The target is the bacterial UPF0102 protein A2341_10860.

Target sequence: MRETTTRRGQRAESLAATYLEGLGYRIVARNFHARGGEIDIIAFDGEVLCFVEVRSRQGVKFGTPLETIDRRKIRRVATAARSYLEKLERPWPRMRFDAVGIVMSVPPNIELVRDAFEAG

Starting binder sequence: MSRKEKLRKRLEEIFERLKKEPEEEVKKGNSSFAFLYEWAYPELKKEVRKDPELFDVDISYISLVFAFYFYKKYGKDYLDKFVEEVER

Computed backbone of the complex, before any changes:
């Protein structure tokens, strides 16, 4: 039975979550959706509130998973982050956008890029 | 004047100036948060770089964009709270 794209995406996110927890991140939300955007993982890296994008693919045929993060995706993550922040009871001055790229080879190859979405 | 008071005043000056500028960009395009984020980030980065000693604090540029957005929405009280969190 061939696994669906949705189930493959859920496995990649679970791998990313486990990987981040192994690095000491504290995950506070997964699959956060808001109007106009979504965030795969929201986590703390110490006192830094991180909004994490997870990208995966099979093998290396199509370049690295992280080569495809574009301005439209940055906009969607930022829009969802705004909605998440509006639910917090206090401002948070320490934030970062991170990305996790996963090549779903055997074994999986996982890469974390901190501060992946810097616009300037 | 304390560093905190200097930071609050400078951010208020920056935010009040930037608040006026997006009106022309709204006429040209979408006024969504996504547009504000893309426009505000480089402007805030430029302003911070003008005063590196004052901004030698643990604030991310991303958090400044959100602080600017919420300042526009909620006013000075939000900015006061934001500056208090920088000291934590």
């Amino acid at each position: 039975m061939r696994e669906t794209t949705t189930r493959r995406g859920q496995r990649a996110e679970s791998l990313a979550a486990t990987y981040l927890e192994g690095l000491g991140y504290r995950i506070v939300a997964r699959n956060f959706h808001a109007r106009g955007g979504e965030i795969d993982i929201i986590a703390f890296d110490g006192e830094v509130l991180c909004f994490v994008e997870v990208r995966s693919r099979q093998g290396v045929k199509f370049g690295t998973p992280l080569e495809t993060i574009d301005r439209r995706k940055i906009r969607r993550v930022a829009t969802a982050a705004r909605s998440y922040l509006e639910k917090l009871e206090r401002p948070w001055p320490r934030m970062r956008f991170d990305a996790v790229g996963i090549v779903m080879s055997v074994p999986p190859n996982i890469e974390l890029v901190r501060d992946a979405f810097e616009a300037g | 004047m304390s560093r905190k008071e200097k930071l609050r005043k400078r951010l208020e000056e920056i935010f009040e100036r930037l608040k006026k500028e997006p009106e022309e960009e709204v006429k040209k395009g979408n006024s969504s948060f996504a547009f504000l984020y893309e426009w505000a980030y480089p402007e805030l980065k430029k302003e911070v770089r003008k005063d590196p000693e004052l901004f030698d604090v643990d604030i991310s540029y991303i958090s400044l964009v959100f602080a600017f957005y919420f300042y526009k929405k909620y006013g000075k009280d939000y900015l006061d709270k934001f500056v208090e969190e920088v000291e934590r």

All structures and binding effects described here come from computation, not measurement.

F33Y with E85L yielded a binder predicted to grip the target far less firmly than the baseline, the starting design. The binder's F33 had rested against target A78, T79 and R82, while its E85, in helix 4, lay along target R90, P91 and P93 and formed a salt bridge with R90. The variant could not be placed reliably. A buried hydroxyl or the lost charge could have been responsible, and neither substitution was kept.

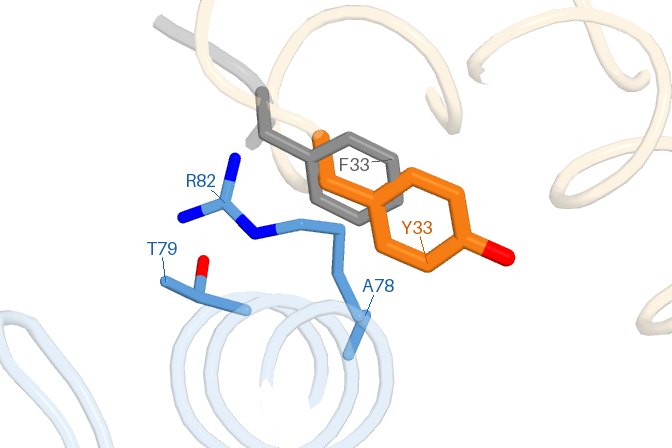
F33Y overlaid on the earlier pose near target A78, T79 and R82, with the old side chain gray, the new one orange and target residues blue. Only one of the repeated predictions is pictured each time, with dashes for its possible hydrogen bonds; the text follows the consensus of the predictions, so the two can differ.

The E38F, S63Q variant was a far worse predicted binder than the baseline. In binder helix 2, F38 reached target R71, I74 and R75 but gave up the glutamate's salt bridge to R75. In helix 3, Q63 still touched target M95 but lost the serine's hydrogen bond to the P93 backbone, and binder S60 lost its bonds to the target backbone too. New contacts elsewhere apparently did not make up for these polar losses.

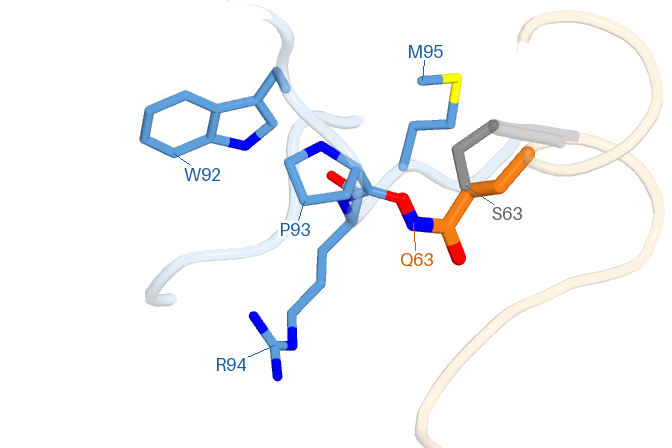
S63Q beside target W92, P93, R94 and M95.

For A34L with Y78V, the predicted binding outlook was strongly negative. Binder position 34 still met target R75, and position 78 still met target P91. Elsewhere, binder D58 lost its salt bridge to target R94 and binder Y69 its hydrogen bond to target R82, while other hydrogen bonds formed. The changed side chain sizes may have shifted the fit, but the contacts did not clearly explain so large a drop.

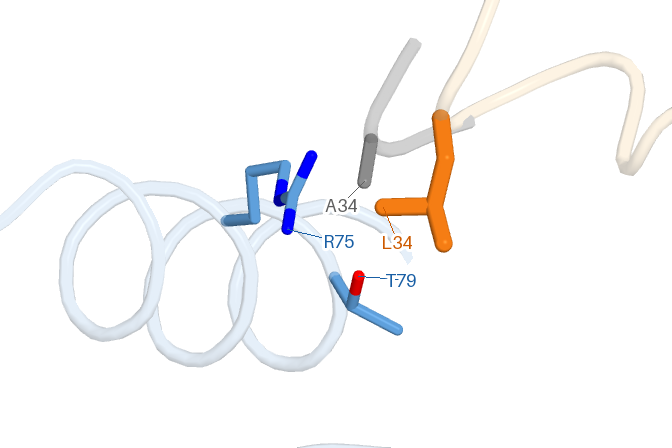
A34L beside target R75 and T79.

The modelled grip of the I59P, E85V variant was much looser than the baseline's, and its position on the target was uncertain. Binder I59, in a loop, had only grazed target P93, but proline could have constrained that loop. Valine at 85 removed the salt bridge to target R90, as leucine had. That suggested a role for the glutamate, though neither replacement was tested alone.

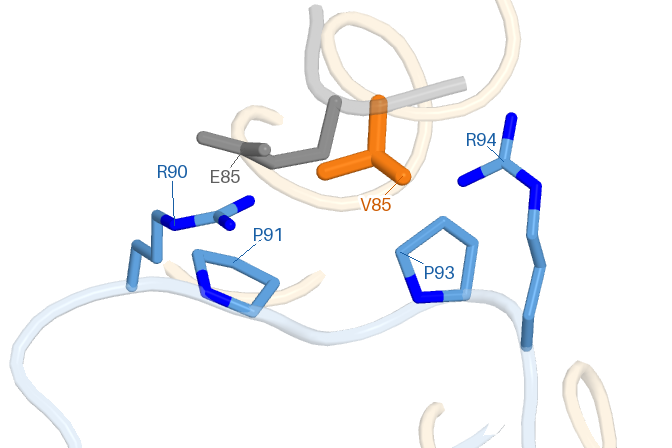
E85V overlaid on the earlier pose near target R90, P91, P93 and R94.

The I62D variant was predicted to bind more tightly than the baseline, and replaced it. Binder I62, in helix 3, had touched target M95 and F97, whereas the aspartate touched only F97. Binder F66 gained contact with target A78 and F97, while binder S60 lost its backbone hydrogen bond to target P93. The smaller residue may have let F66 settle further in, and aspartate often suits the start of a helix.

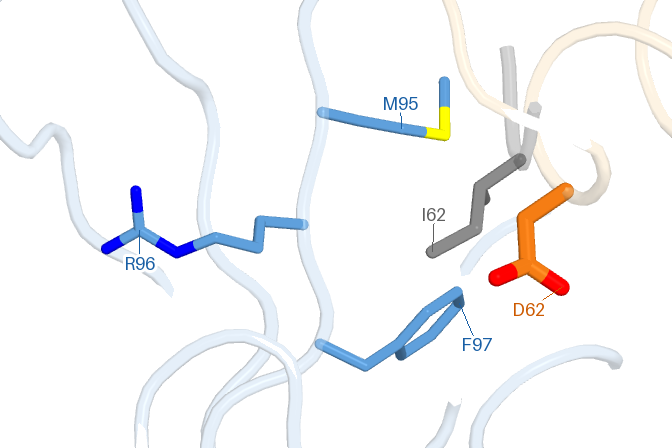
I62D beside target M95, R96 and F97.

P22Y with S60T was a predicted improvement on the baseline, and both were carried forward. Position 22, in binder helix 1, had no lasting target contact before or after. In the binder's loop, S60 had by now only brushed target M95, whereas T60 hydrogen-bonded to its backbone, and binder D62 also came against M95. Threonine keeps serine's hydroxyl on a more restricted side chain, which may have steadied the bond, though Y22 could have contributed indirectly.

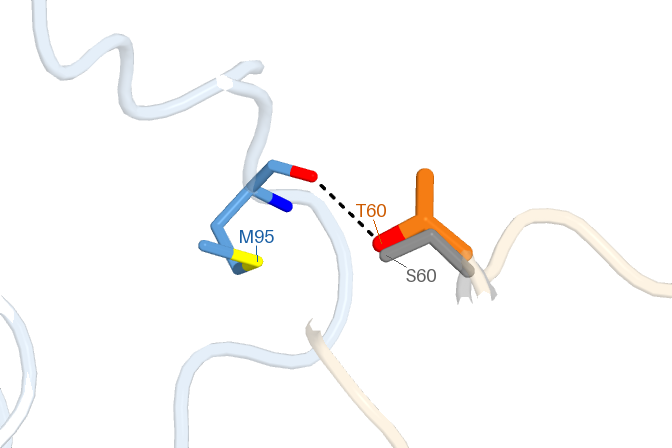
S60T beside target M95.

D62I with K72F yielded a binder expected to hold the target far less firmly, with no dependable placement. Binder D62 had touched target M95 and F97, despite lying near the like-charged target D115, and binder K72 had made no steady contact. Isoleucine had been accommodated at 62 in the starting design, so its return was not an obvious explanation by itself. A phenylalanine replacing the charged lysine may also have mattered.

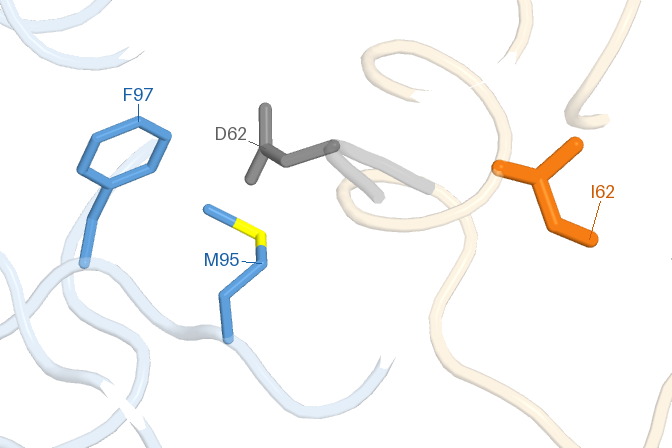
D62I overlaid on the earlier pose near target M95 and F97.

The V86I variant was about as good a predicted binder as the baseline, and was not adopted. Near the binder's C terminus, either side chain rested on target P93, while binder S63 stopped nestling against that proline. The extra carbon seemed to be tolerated without adding much.

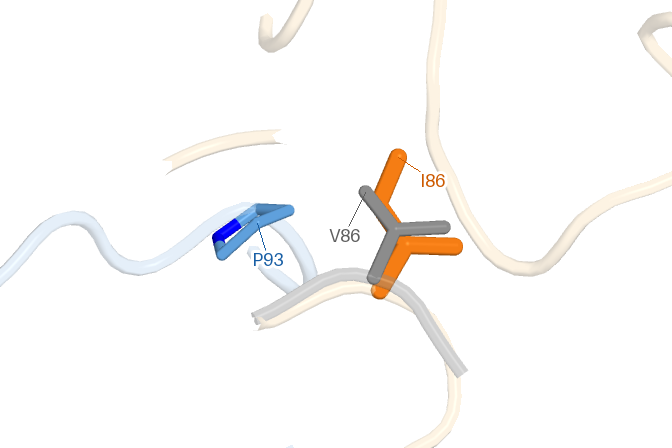
V86I beside target P93.

For F66R with F70I, the computed outlook for binding was sharply negative, and no reliable complex emerged. In binder helix 3, F66 had lain among target A78, R82, L85, M95 and F97, with F70 against target R82, L85 and E86. Arginine would bring a positive charge into a largely nonpolar patch beside R82, and isoleucine would cover less surface than a ring. Either could have caused the loss.

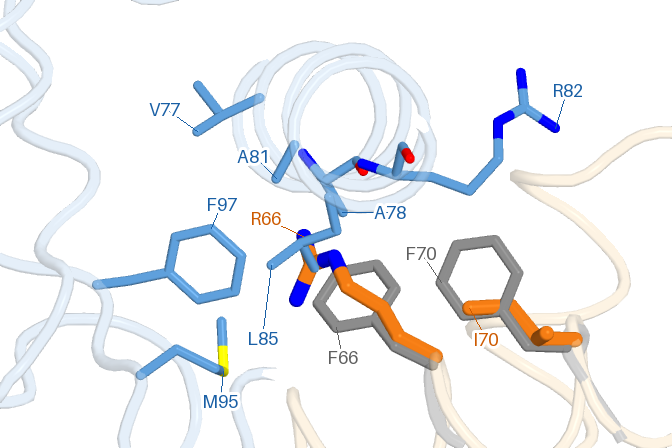
F66R and F70I overlaid on the earlier pose near target V77, A78, A81, R82, L85, M95 and F97.

The D58E variant's predicted grip was essentially no tighter or looser than before, so the baseline stood. D58, in the binder's loop, had leaned on target R94, and the longer glutamate formed a salt bridge with it. The pairing brought no clear gain, perhaps because water competes well for such charges.

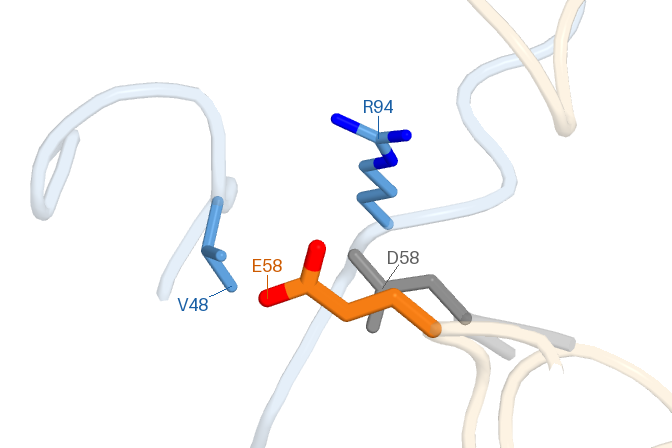
D58E with target V48 and R94.

The D58G, V86I variant was modelled as binding more tightly than the baseline, and became the new one. Binder G58 and its neighbour V57 both formed backbone hydrogen bonds to target R94. Binder I86 touched target P93 as before, and binder S63 again eased off that proline. Since V86I alone had been neutral, the gain probably came from D58G, alone or in combination. Glycine's flexibility may have let the loop turn its backbone toward the arginine.

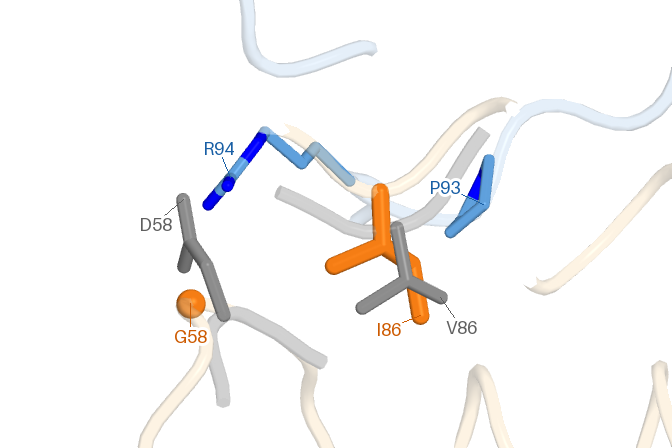
D58G and V86I beside target P93 and R94.

Y37R with K73Q was a large predicted regression from the baseline, leaving the binding arrangement unresolved. Binder Y37, in helix 2, had covered target I74 and A78, and binder K73, in helix 3, had formed a salt bridge with target E86. Arginine was a doubtful match for nonpolar residues on an arginine-rich helix, and glutamine could not supply lysine's charge. Their separate effects remained unknown.

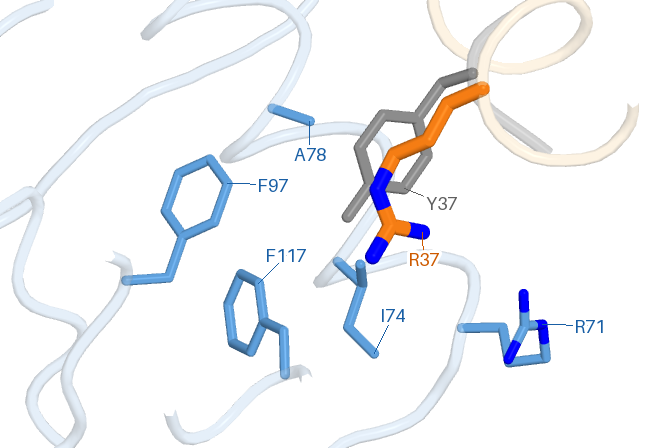
Y37R overlaid on the earlier pose near target R71, I74, A78, F97 and F117.

E38D with F66K yielded a binder with a much weaker predicted hold and no trustworthy placement. Binder E38 had formed salt bridges with target R71 and R75, which the shorter aspartate might not reach. Lysine at binder position 66, like arginine earlier, would put a charge where the ring had met target A78, A81, L85, M95 and F97.

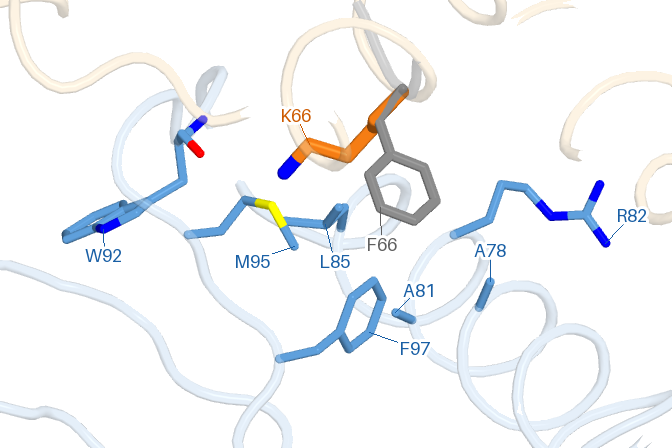
F66K overlaid on the earlier pose near target A78, A81, R82, L85, W92, M95 and F97.

The F66M variant was predicted to be about as good a binder as the baseline, and was not retained. The binder's methionine kept contact with target A78, A81, R82 and L85 but not with M95 or F97, and binder D62 also left M95. This suggested that a sizeable nonpolar side chain mattered more here than an aromatic ring.

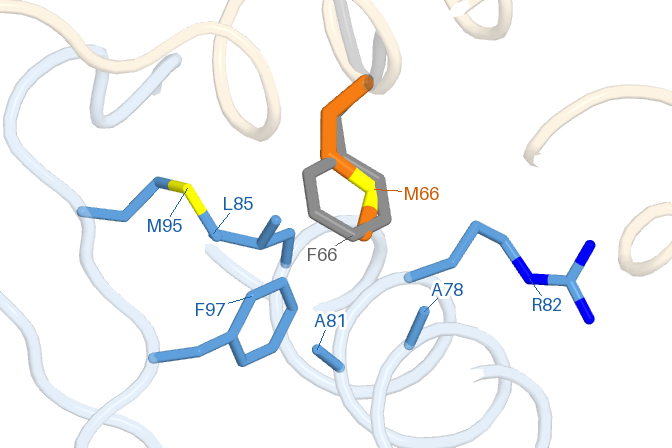
F66M among target A78, A81, R82, L85, M95 and F97.

For F66T with Y69H, the modelled binding outlook was very poor, and the variant had no well-defined position on the target. Threonine, short and partly polar, probably could not fill the space that phenylalanine or methionine had occupied. One helical turn along, binder Y69 had lain against target R82 and hydrogen-bonded to it, which the shorter histidine might not manage.

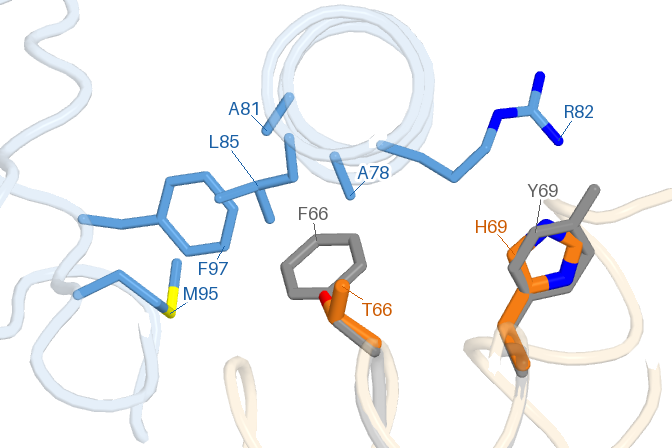
F66T and Y69H overlaid on the earlier pose near target A78, A81, R82, L85, M95 and F97.

The expected grip of the F33A, E38M variant was far looser than the baseline's, again without a credible complex. Both substitutions lay in binder helix 2. Alanine removed the ring that had covered target A78, T79 and R82, and methionine removed the charge that had paired with target R71 and R75. Either loss could have unseated the helix.

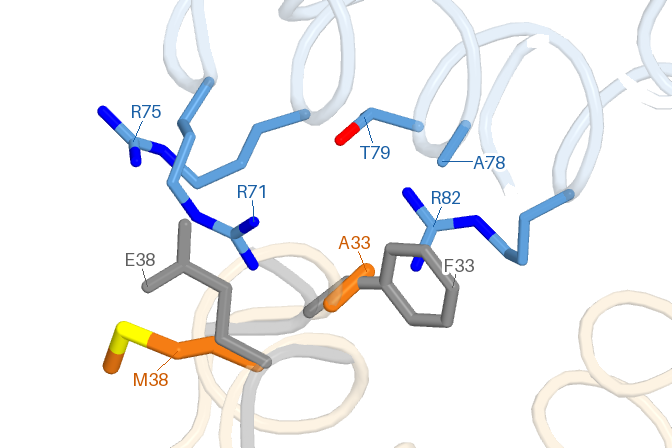
E38M and F33A overlaid on the earlier pose near target R71, R75, A78, T79 and R82.

The A34Q, I86R variant was predicted to bind much less tightly than the baseline, and could not be positioned with confidence. Binder A34 had sat against target R75, where glutamine may have lacked room, as leucine may have earlier. Arginine at binder position 86 replaced a nonpolar contact with target P93 and would have put a positive charge near target R94. The two effects could not be separated.

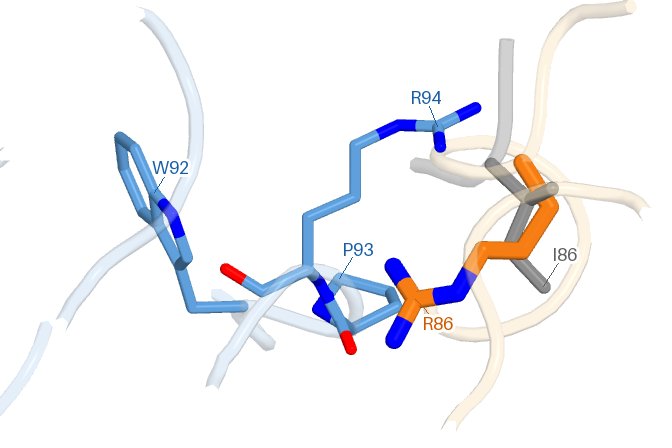
I86R overlaid on the earlier pose near target W92, P93 and R94.

The best design overall carried P22Y, D58G, S60T, I62D and V86I. It was predicted to bind far better than the starting design, with a confidently modelled interface.

Final binder sequence: MSRKEKLRKRLEEIFERLKKEYEEEVKKGNSSFAFLYEWAYPELKKEVRKDPELFDVGITYDSLVFAFYFYKKYGKDYLDKFVEEIER

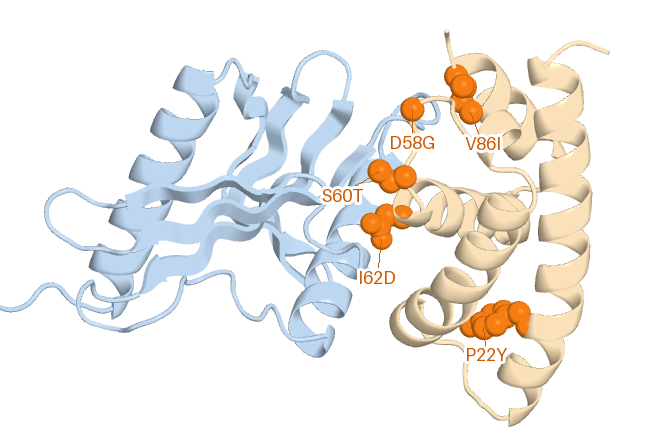
The final complex, with the target pale blue, the binder pale orange and side chains that differ from the start as orange spheres.

The predictions favored a large nonpolar residue at binder position 66, phenylalanine or methionine, against the target patch around A78, A81 and L85. Binder F33, Y37 and F70 extended that cover along the target helix, with a small A34 against R75. Binder E38 paired with target R71 and R75, K73 with target E86 and E85 with target R90, while binder Y69 and Y74 hydrogen-bonded to target R82 and E86, respectively. The target's P91 and P93 were covered by binder Y78, F82 and either valine or isoleucine at 86.

The predicted gains centred on the binder's loop and the start of helix 3, facing target P93 to F97. Favored there were glycine at 58 for backbone bonds to R94, threonine at 60 for the M95 backbone and aspartate at 62, with S63 retained for the P93 backbone. The predictions argued against charged or small polar residues at 66, arginine at 37 or 86, larger residues at 34, and replacing F33, E38 or E85. Those cautions all came from paired substitutions, so they remained inferences about the individual positions.